# Substitutions in an antibody against Listeria bS20

A lone tyrosine stands out among the lysines on a helical face of small ribosomal subunit protein bS20 from Listeria, the target of this antibody Fv. All structures and binding effects here were computed, and none should be taken as an experimental finding.

Target: MPNIKSAIKRVKTTETRNSRNASQRTAMRTAVKKFEQAAENNADNAKELYVEASKKLDSAVNKGLLHKNNAARNKSRLAKKLAK

Starting Fv: VH: EVKLHQSGAELVNPGASVKISCKAPGYTFTNYRIEWVKQRPGHGLEWIGEIDTEDGETNYNEKFKDKATFTADTSSNTAYMQLSSLTSDDSAVYYCAKWLSSYWGQGTTVTVSS VL: DIELTQSPSSMYASLGERVTITCKASQDIVMQLNWFQQKPGKSPKTLIYHTLLLADGVPSRFSGSGSGQDYSLIISSLEFEDMGIYYCLQSGGDPSTFGGGTKLELK

Backbone model:
Amino acid sequence: MPNIKSAIKRVKTTETRNSRNASQRTAMRTAVKKFEQAAENNADNAKELYVEASKKLDSAVNKGLLHKNNAARNKSRLAKKLAK
Amino acid sequence: EVKLHQSGAELVNPGASVKISCKAPGYTFTNYRIEWVKQRPGHGLEWIGEIDTEDGETNYNEKFKDKATFTADTSSNTAYMQLSSLTSDDSAVYYCAKWLSSYWGQGTTVTVSS
Amino acid sequence: DIELTQSPSSMYASLGERVTITCKASQDIVMQLNWFQQKPGKSPKTLIYHTLLLADGVPSRFSGSGSGQDYSLIISSLEFEDMGIYYCLQSGGDPSTFGGGTKLELK
């Protein structure tokens, strides 16, 4: 019979990882939205928000939540909004 | 002009270790990733890796995975790179950077005596 | 590793001249390309990030363009202070890699 203590530990670890991943996806989407609104409004802090959104996209890649090419396409799209 | 401040030059014996500091004065440390770069004459620039100062996550260039170790201390706004098992090939100038913001350290020269 | 080939490796140019430096990647890097300038005895300085974006404090005579594998740094009218070595860096692949550099000297 499997070790019940090991099975309980694995369930708790999975739930913690899923909650952390959902929080990180939300932080990434929030950073992207903040930048897009700032770029649309020509806000003075748009460059700073671009750097933060880029950081969140890169972090999502490093944690396996987003493919590297997808993050790069998103960063390119956002950079074009700022360059205009 | 805000820049990163690095620790001073090191002259060390082969096989030793060194720890280079990179301090971000007057700036919050937890909002960016610190890049580490090696420069040797005639060999251009090499990316060693990076550390996320918010959660301590590291990403190493495979070439340097057994050579460099990154740490960060948020209470002092300082990132560190330790280089181990030094050889003459490790003699170089080392930079820390937050390059999207054009923040670069002044460089730390490491010389490994023969 | 993604290889970056800079061209030319060195060049001479006159004040006021338009200068173009190229960086060719061995695979598509999706505009994840930065340009740095390094003067003798100094740290590098970021000029352009993510192909298009001018770093703070960089003169508007500098611009970047490109996509896919082919990228360029353009100096619209060369000035004396623009002498130095120019490097490209890609962050589209892992690890990040630098080009070999382009040394720019005044005639």

Numbering is sequential along each chain. HC and LC mark the antibody's heavy and light chains; unmarked residues are the target's.

Initially, LC Y49, H50 and L53 gathered around that tyrosine, Y50, while the acidic HC D52, E54, D55 and E57 faced K55, K56 and K63. Each step was compared with the incumbent, the best design so far.

## Step 1

Per the model, V to M at LC position 30, M to L at LC 31 and G to Y at LC 92 probably lowered affinity. LC V30 had rested against A72 and R73, and LC M31 against S76 and K80; neither replacement kept a stable contact. The antibody shifted, losing the hydrogen bond from LC H50 to Y50. The starting design stayed.

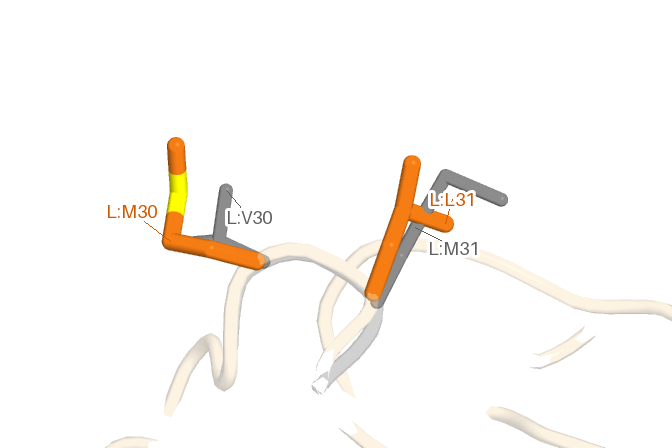
LC positions 30 (V to M) and 31 (M to L), with old side chains gray, new ones orange and no target residue, otherwise blue, near enough to draw. The close-ups each come from a single predicted structure, whose polar contacts are dashed; a bond that most other predictions lack is treated as absent in the text.

## Step 2

Our model suggested that Q to V at LC position 32, Y to R at LC 49 and G to I at LC 93 greatly hindered recognition. No reliable complex emerged. Valine could not reproduce the hydrogen bond from LC Q32 to K75, and arginine replaced a ring lying against Y50 with a charge perhaps unwelcome among lysines.

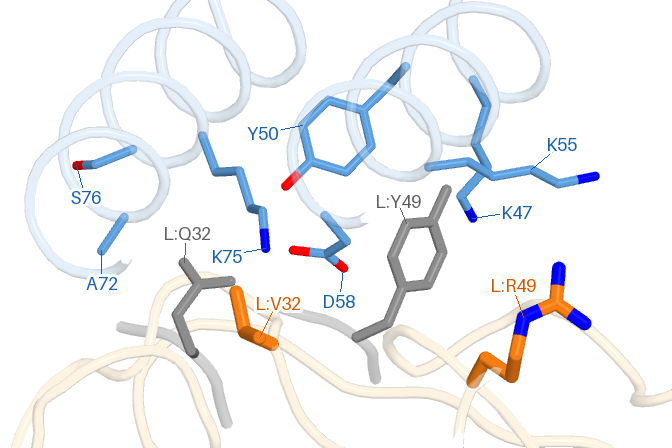
Q to V at LC 32 and Y to R at LC 49, with Y50, A72 and K75.

## Step 3

With N to R at HC position 31, L to S at LC 53 and D to M at LC 94, the antibody was predicted to bind much less readily. Its placement became uncertain. LC L53 had nestled among Y50, A79, L82 and A83, a nonpolar patch that serine would cover poorly; the other positions had been peripheral.

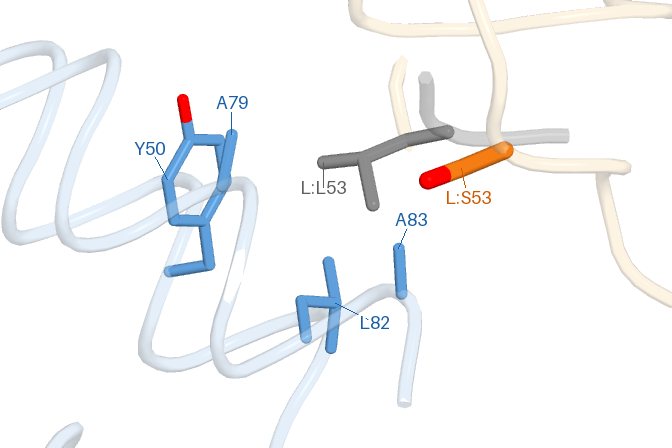
L to S at LC 53, with Y50, A79, L82 and A83.

## Step 4

Following R to L at HC position 33, L to S at HC 100 and L to R at LC 54, predicted binding was sharply reduced. No convincing arrangement remained. HC L100 had covered V51, and LC L54 had hydrogen-bonded through the backbone to K47. Lost nonpolar contact or repulsion near K47 could have contributed.

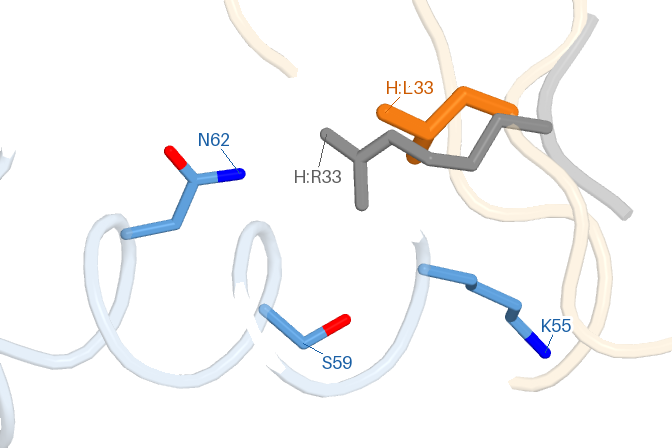
R to L at HC 33, overlaid on the earlier complex beside K55, S59 and N62.

## Step 5

Once D to W at HC position 52 and H to S at LC 50 were made, the modelled interaction was severely undermined. The docking became unreliable. HC D52 had paired with K55 and hydrogen-bonded to S59, while LC H50 had both leaned on and hydrogen-bonded to Y50. Tryptophan lacks the charge, and serine the ring.

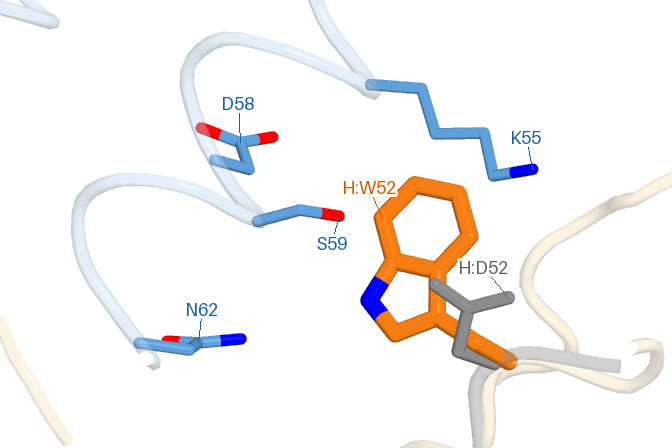
D to W at HC 52, overlaid on the earlier complex beside K55 and S59.

## Step 6

Predicted binding with N to I at HC position 31 and L to Q at LC 52 worsened greatly. No trustworthy complex formed. HC N31 had only grazed K55, whereas LC L52 had lain against K80 and A83, where a polar amide may be a poorer fit.

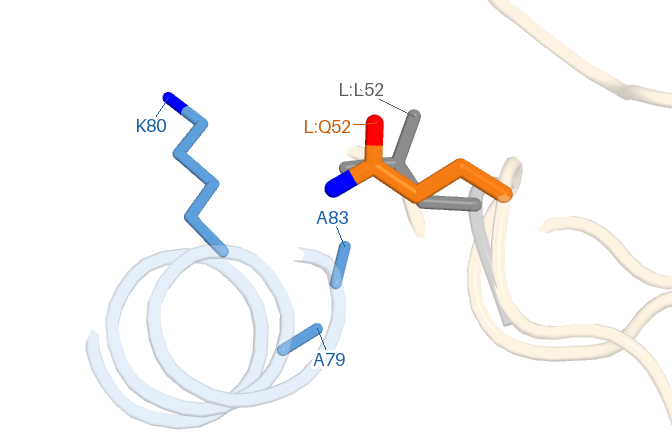
L to Q at LC 52, overlaid on the earlier complex beside K80 and A83.

## Step 7

Per the model, L to R at LC position 53 and G to V at LC 92 probably lowered affinity. The antibody docked differently: LC R53 left the nonpolar patch and hydrogen-bonded to H67, while LC V92 brushed R17. The new bond apparently did not compensate for the original arrangement.

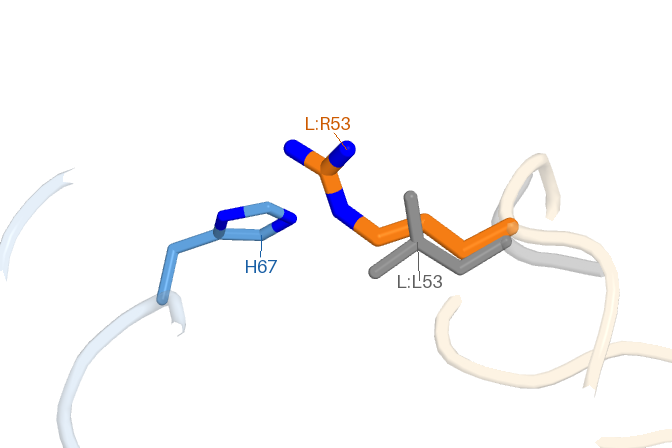
L to R at LC 53, with H67 and the old antibody overlaid on the new placement.

## Step 8

Our model suggested that D to S at HC position 52, D to E at HC 55 and G to L at LC 93 strongly hindered recognition. The binding geometry was unresolved. Glutamate kept the charge that had paired with K63, but serine, like tryptophan earlier, removed a partner for K55.

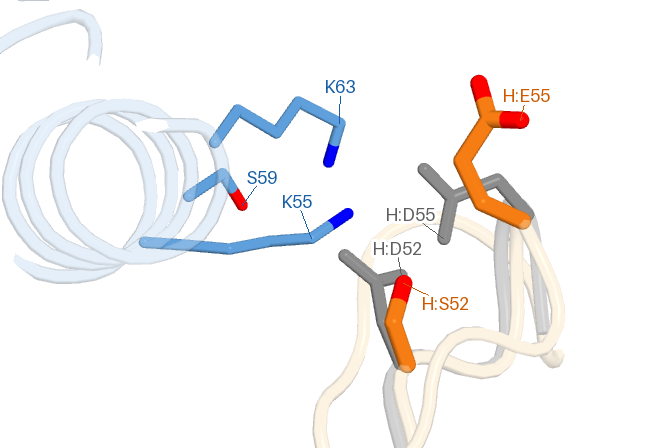
D to S at HC 52 and D to E at HC 55, overlaid on the earlier complex beside K55, S59 and K63.

## Step 9

Given N to W at HC position 31, M to E at LC 31 and Q to Y at LC 32, the antibody was expected to bind far less readily. It found no dependable placement. A carboxylate replaced the methionine against S76 and K80, and a ring replaced the amide bonded to K75; either might have fitted badly. The starting design remained the incumbent.

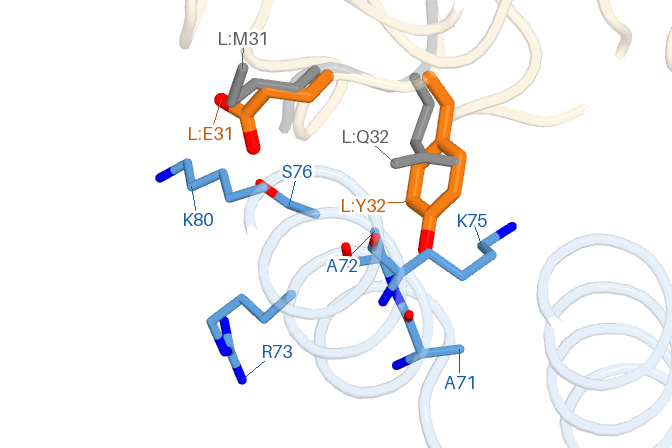
M to E at LC 31 and Q to Y at LC 32, overlaid on the earlier complex beside K75, S76 and K80.

## Step 10

Following G to L at LC position 92 and D to E at LC 94, predicted binding was greatly enhanced. Both original residues had skimmed K68. LC L92 now pressed against it, plausibly along the lysine's hydrocarbon stem, while LC E94 made no lasting contact. HC T30 gained a backbone hydrogen bond to K55, though LC Q32 lost its packing against K75. Neither substitution was tested alone, and both were carried forward.

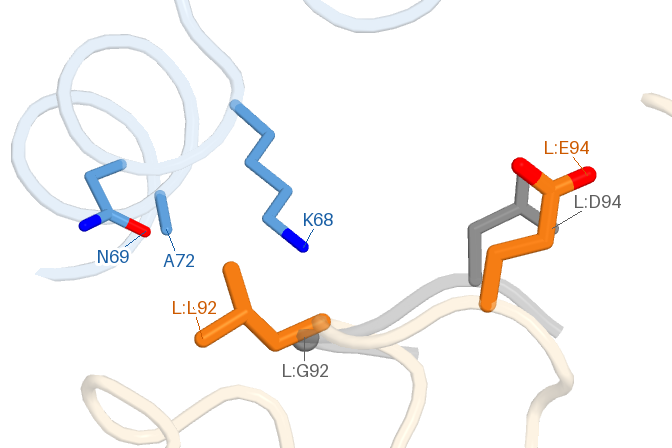
G to L at LC 92 and D to E at LC 94, with K68, N69 and A72.

## Step 11

Once L to F at LC position 53 and L to Y at LC 92 were made, the predicted interaction was badly undermined. The complex could not be placed reliably. Rigid rings may have been too bulky for the patch beside Y50, the contact with K68, or both.

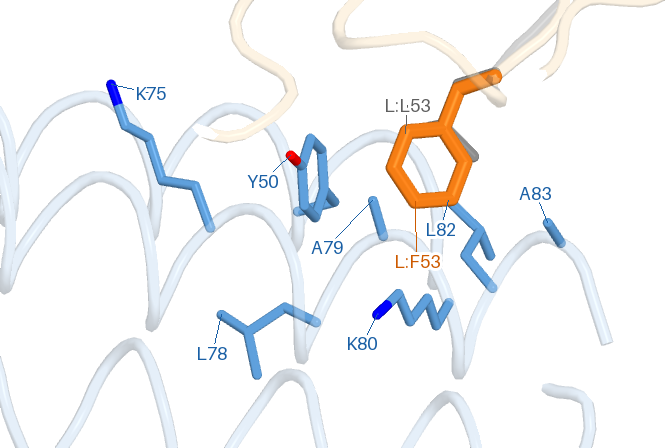
L to F at LC 53, overlaid on the earlier complex beside Y50, A79, L82 and A83.

## Step 12

Modelled binding with R to L at HC position 33 and E to L at HC 57 worsened sharply. HC L33 lost the arginine's faint contacts with D58, S59 and N62. HC E57 had rested on N62, which its replacement only brushed. Removing an acid near K63 may also have mattered.

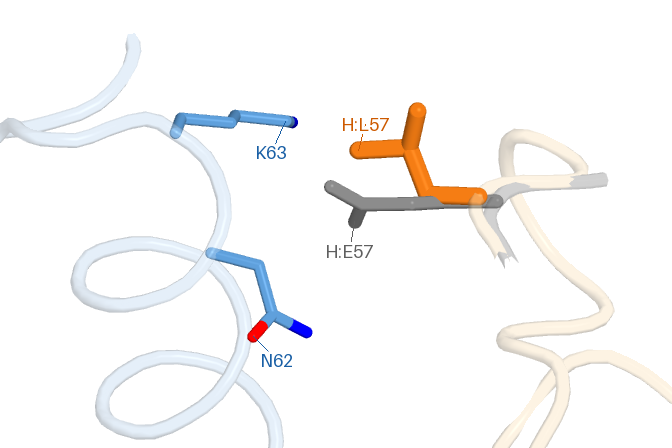
E to L at HC 57, with N62 and K63.

## Step 13

Per the model, D to E at HC position 55, L to I at LC 53 and D to Y at LC 56 probably lowered affinity. HC E55 kept the salt bridge to K63. However, LC I53 no longer reached A83, and LC Y56 gave up the salt bridge to K47, both plausible costs.

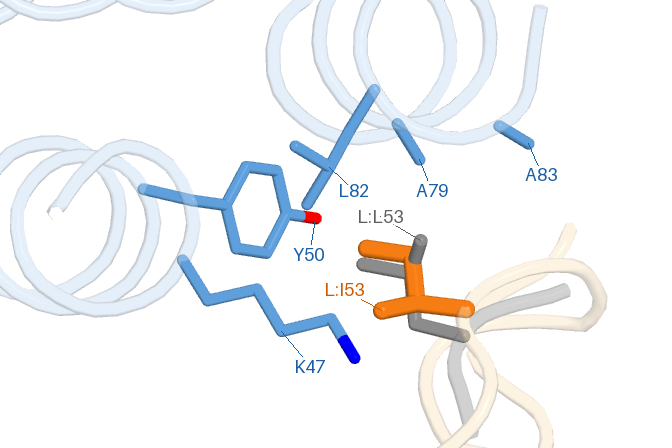
L to I at LC 53, with Y50, A79, L82 and A83.

## Step 14

Our model suggested that T to S at HC position 30, Y to R at HC 32 and G to P at LC 93 severely hindered recognition. No credible docking resulted. HC Y32 had lain against V51, an unlikely partner for arginine, and proline may have strained its loop.

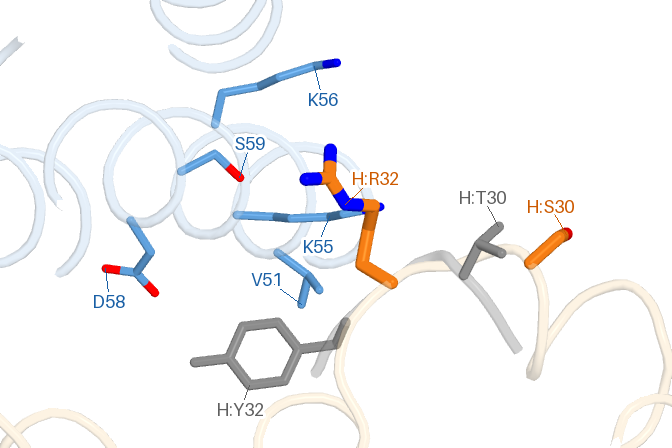
T to S at HC 30 and Y to R at HC 32, overlaid on the earlier complex beside V51 and K55.

## Step 15

With T to Q at HC position 30, V to F at LC 30 and M to W at LC 31, the antibody was predicted to bind much less readily. HC Q30 preserved the backbone bond to K55, LC F30 added contact with N69, and LC W31 kept S76 but lost K80. These modest changes did not explain so large a drop.

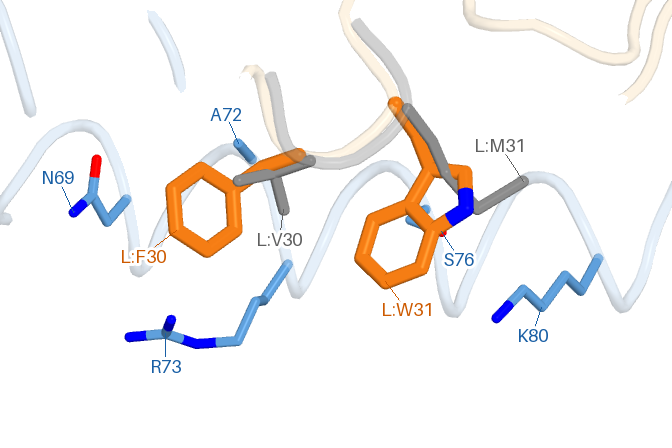
V to F at LC 30 and M to W at LC 31, with N69, A72, R73, S76 and K80.

## Step 16

Following R to F at HC position 33, E to D at HC 57 and W to Y at HC 99, predicted binding was enhanced. HC F33 lay against K55, D58 and S59, its ring perhaps covering a surface that arginine had only skimmed and leucine had missed. HC D57 traded contact with N62 for a salt bridge to K63. HC 99 had no stable target contact before or after. All three were kept, their separate contributions unknown.

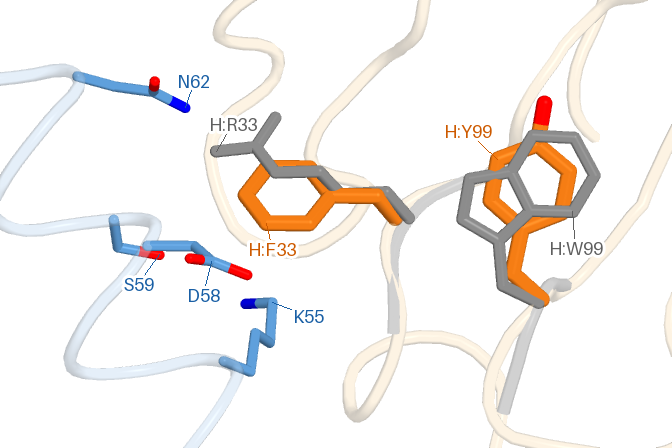
R to F at HC 33 and W to Y at HC 99, with K55, D58, S59 and N62.

## What the target favored

The best design combined steps 10 and 16 and was predicted to bind far better than the start.

Final Fv: VH: EVKLHQSGAELVNPGASVKISCKAPGYTFTNYFIEWVKQRPGHGLEWIGEIDTEDGDTNYNEKFKDKATFTADTSSNTAYMQLSSLTSDDSAVYYCAKYLSSYWGQGTTVTVSS VL: DIELTQSPSSMYASLGERVTITCKASQDIVMQLNWFQQKPGKSPKTLIYHTLLLADGVPSRFSGSGSGQDYSLIISSLEFEDMGIYYCLQSLGEPSTFGGGTKLELK

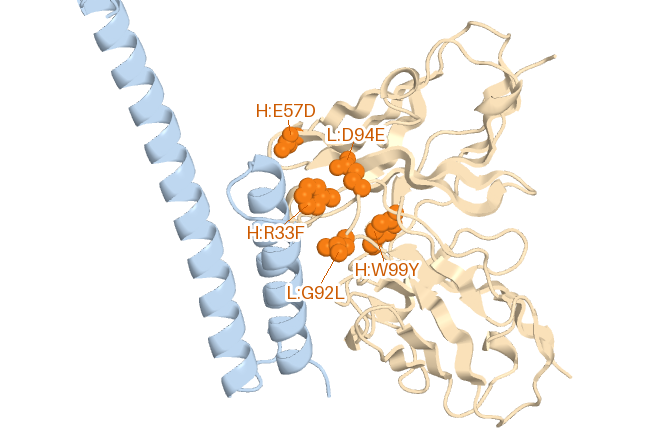
The final complex, with the target pale blue, the antibody pale orange and substituted side chains as orange spheres.

The predictions favored acids opposite the lysines: HC D52 and E54 for K55, HC D55 and D57 for K63, and LC D56 for K47. Around Y50 and the neighboring nonpolar patch, they favored rings at LC 49 and 50 and leucines at LC 52 and 53. HC Y32 and L100 covered V51, while LC V30, M31 and the hydrogen-bonding Q32 held the stretch from A72 to K80. The predicted gains came with leucine at LC 92 against K68 and phenylalanine at HC 33 against K55, D58 and S59.

The predictions argued against removing those acids, putting polar or charged groups on the nonpolar contacts, enlarging LC 30 and 31, or replacing LC L53 or G93. Because substitutions always came in groups, each single-position preference remains an inference.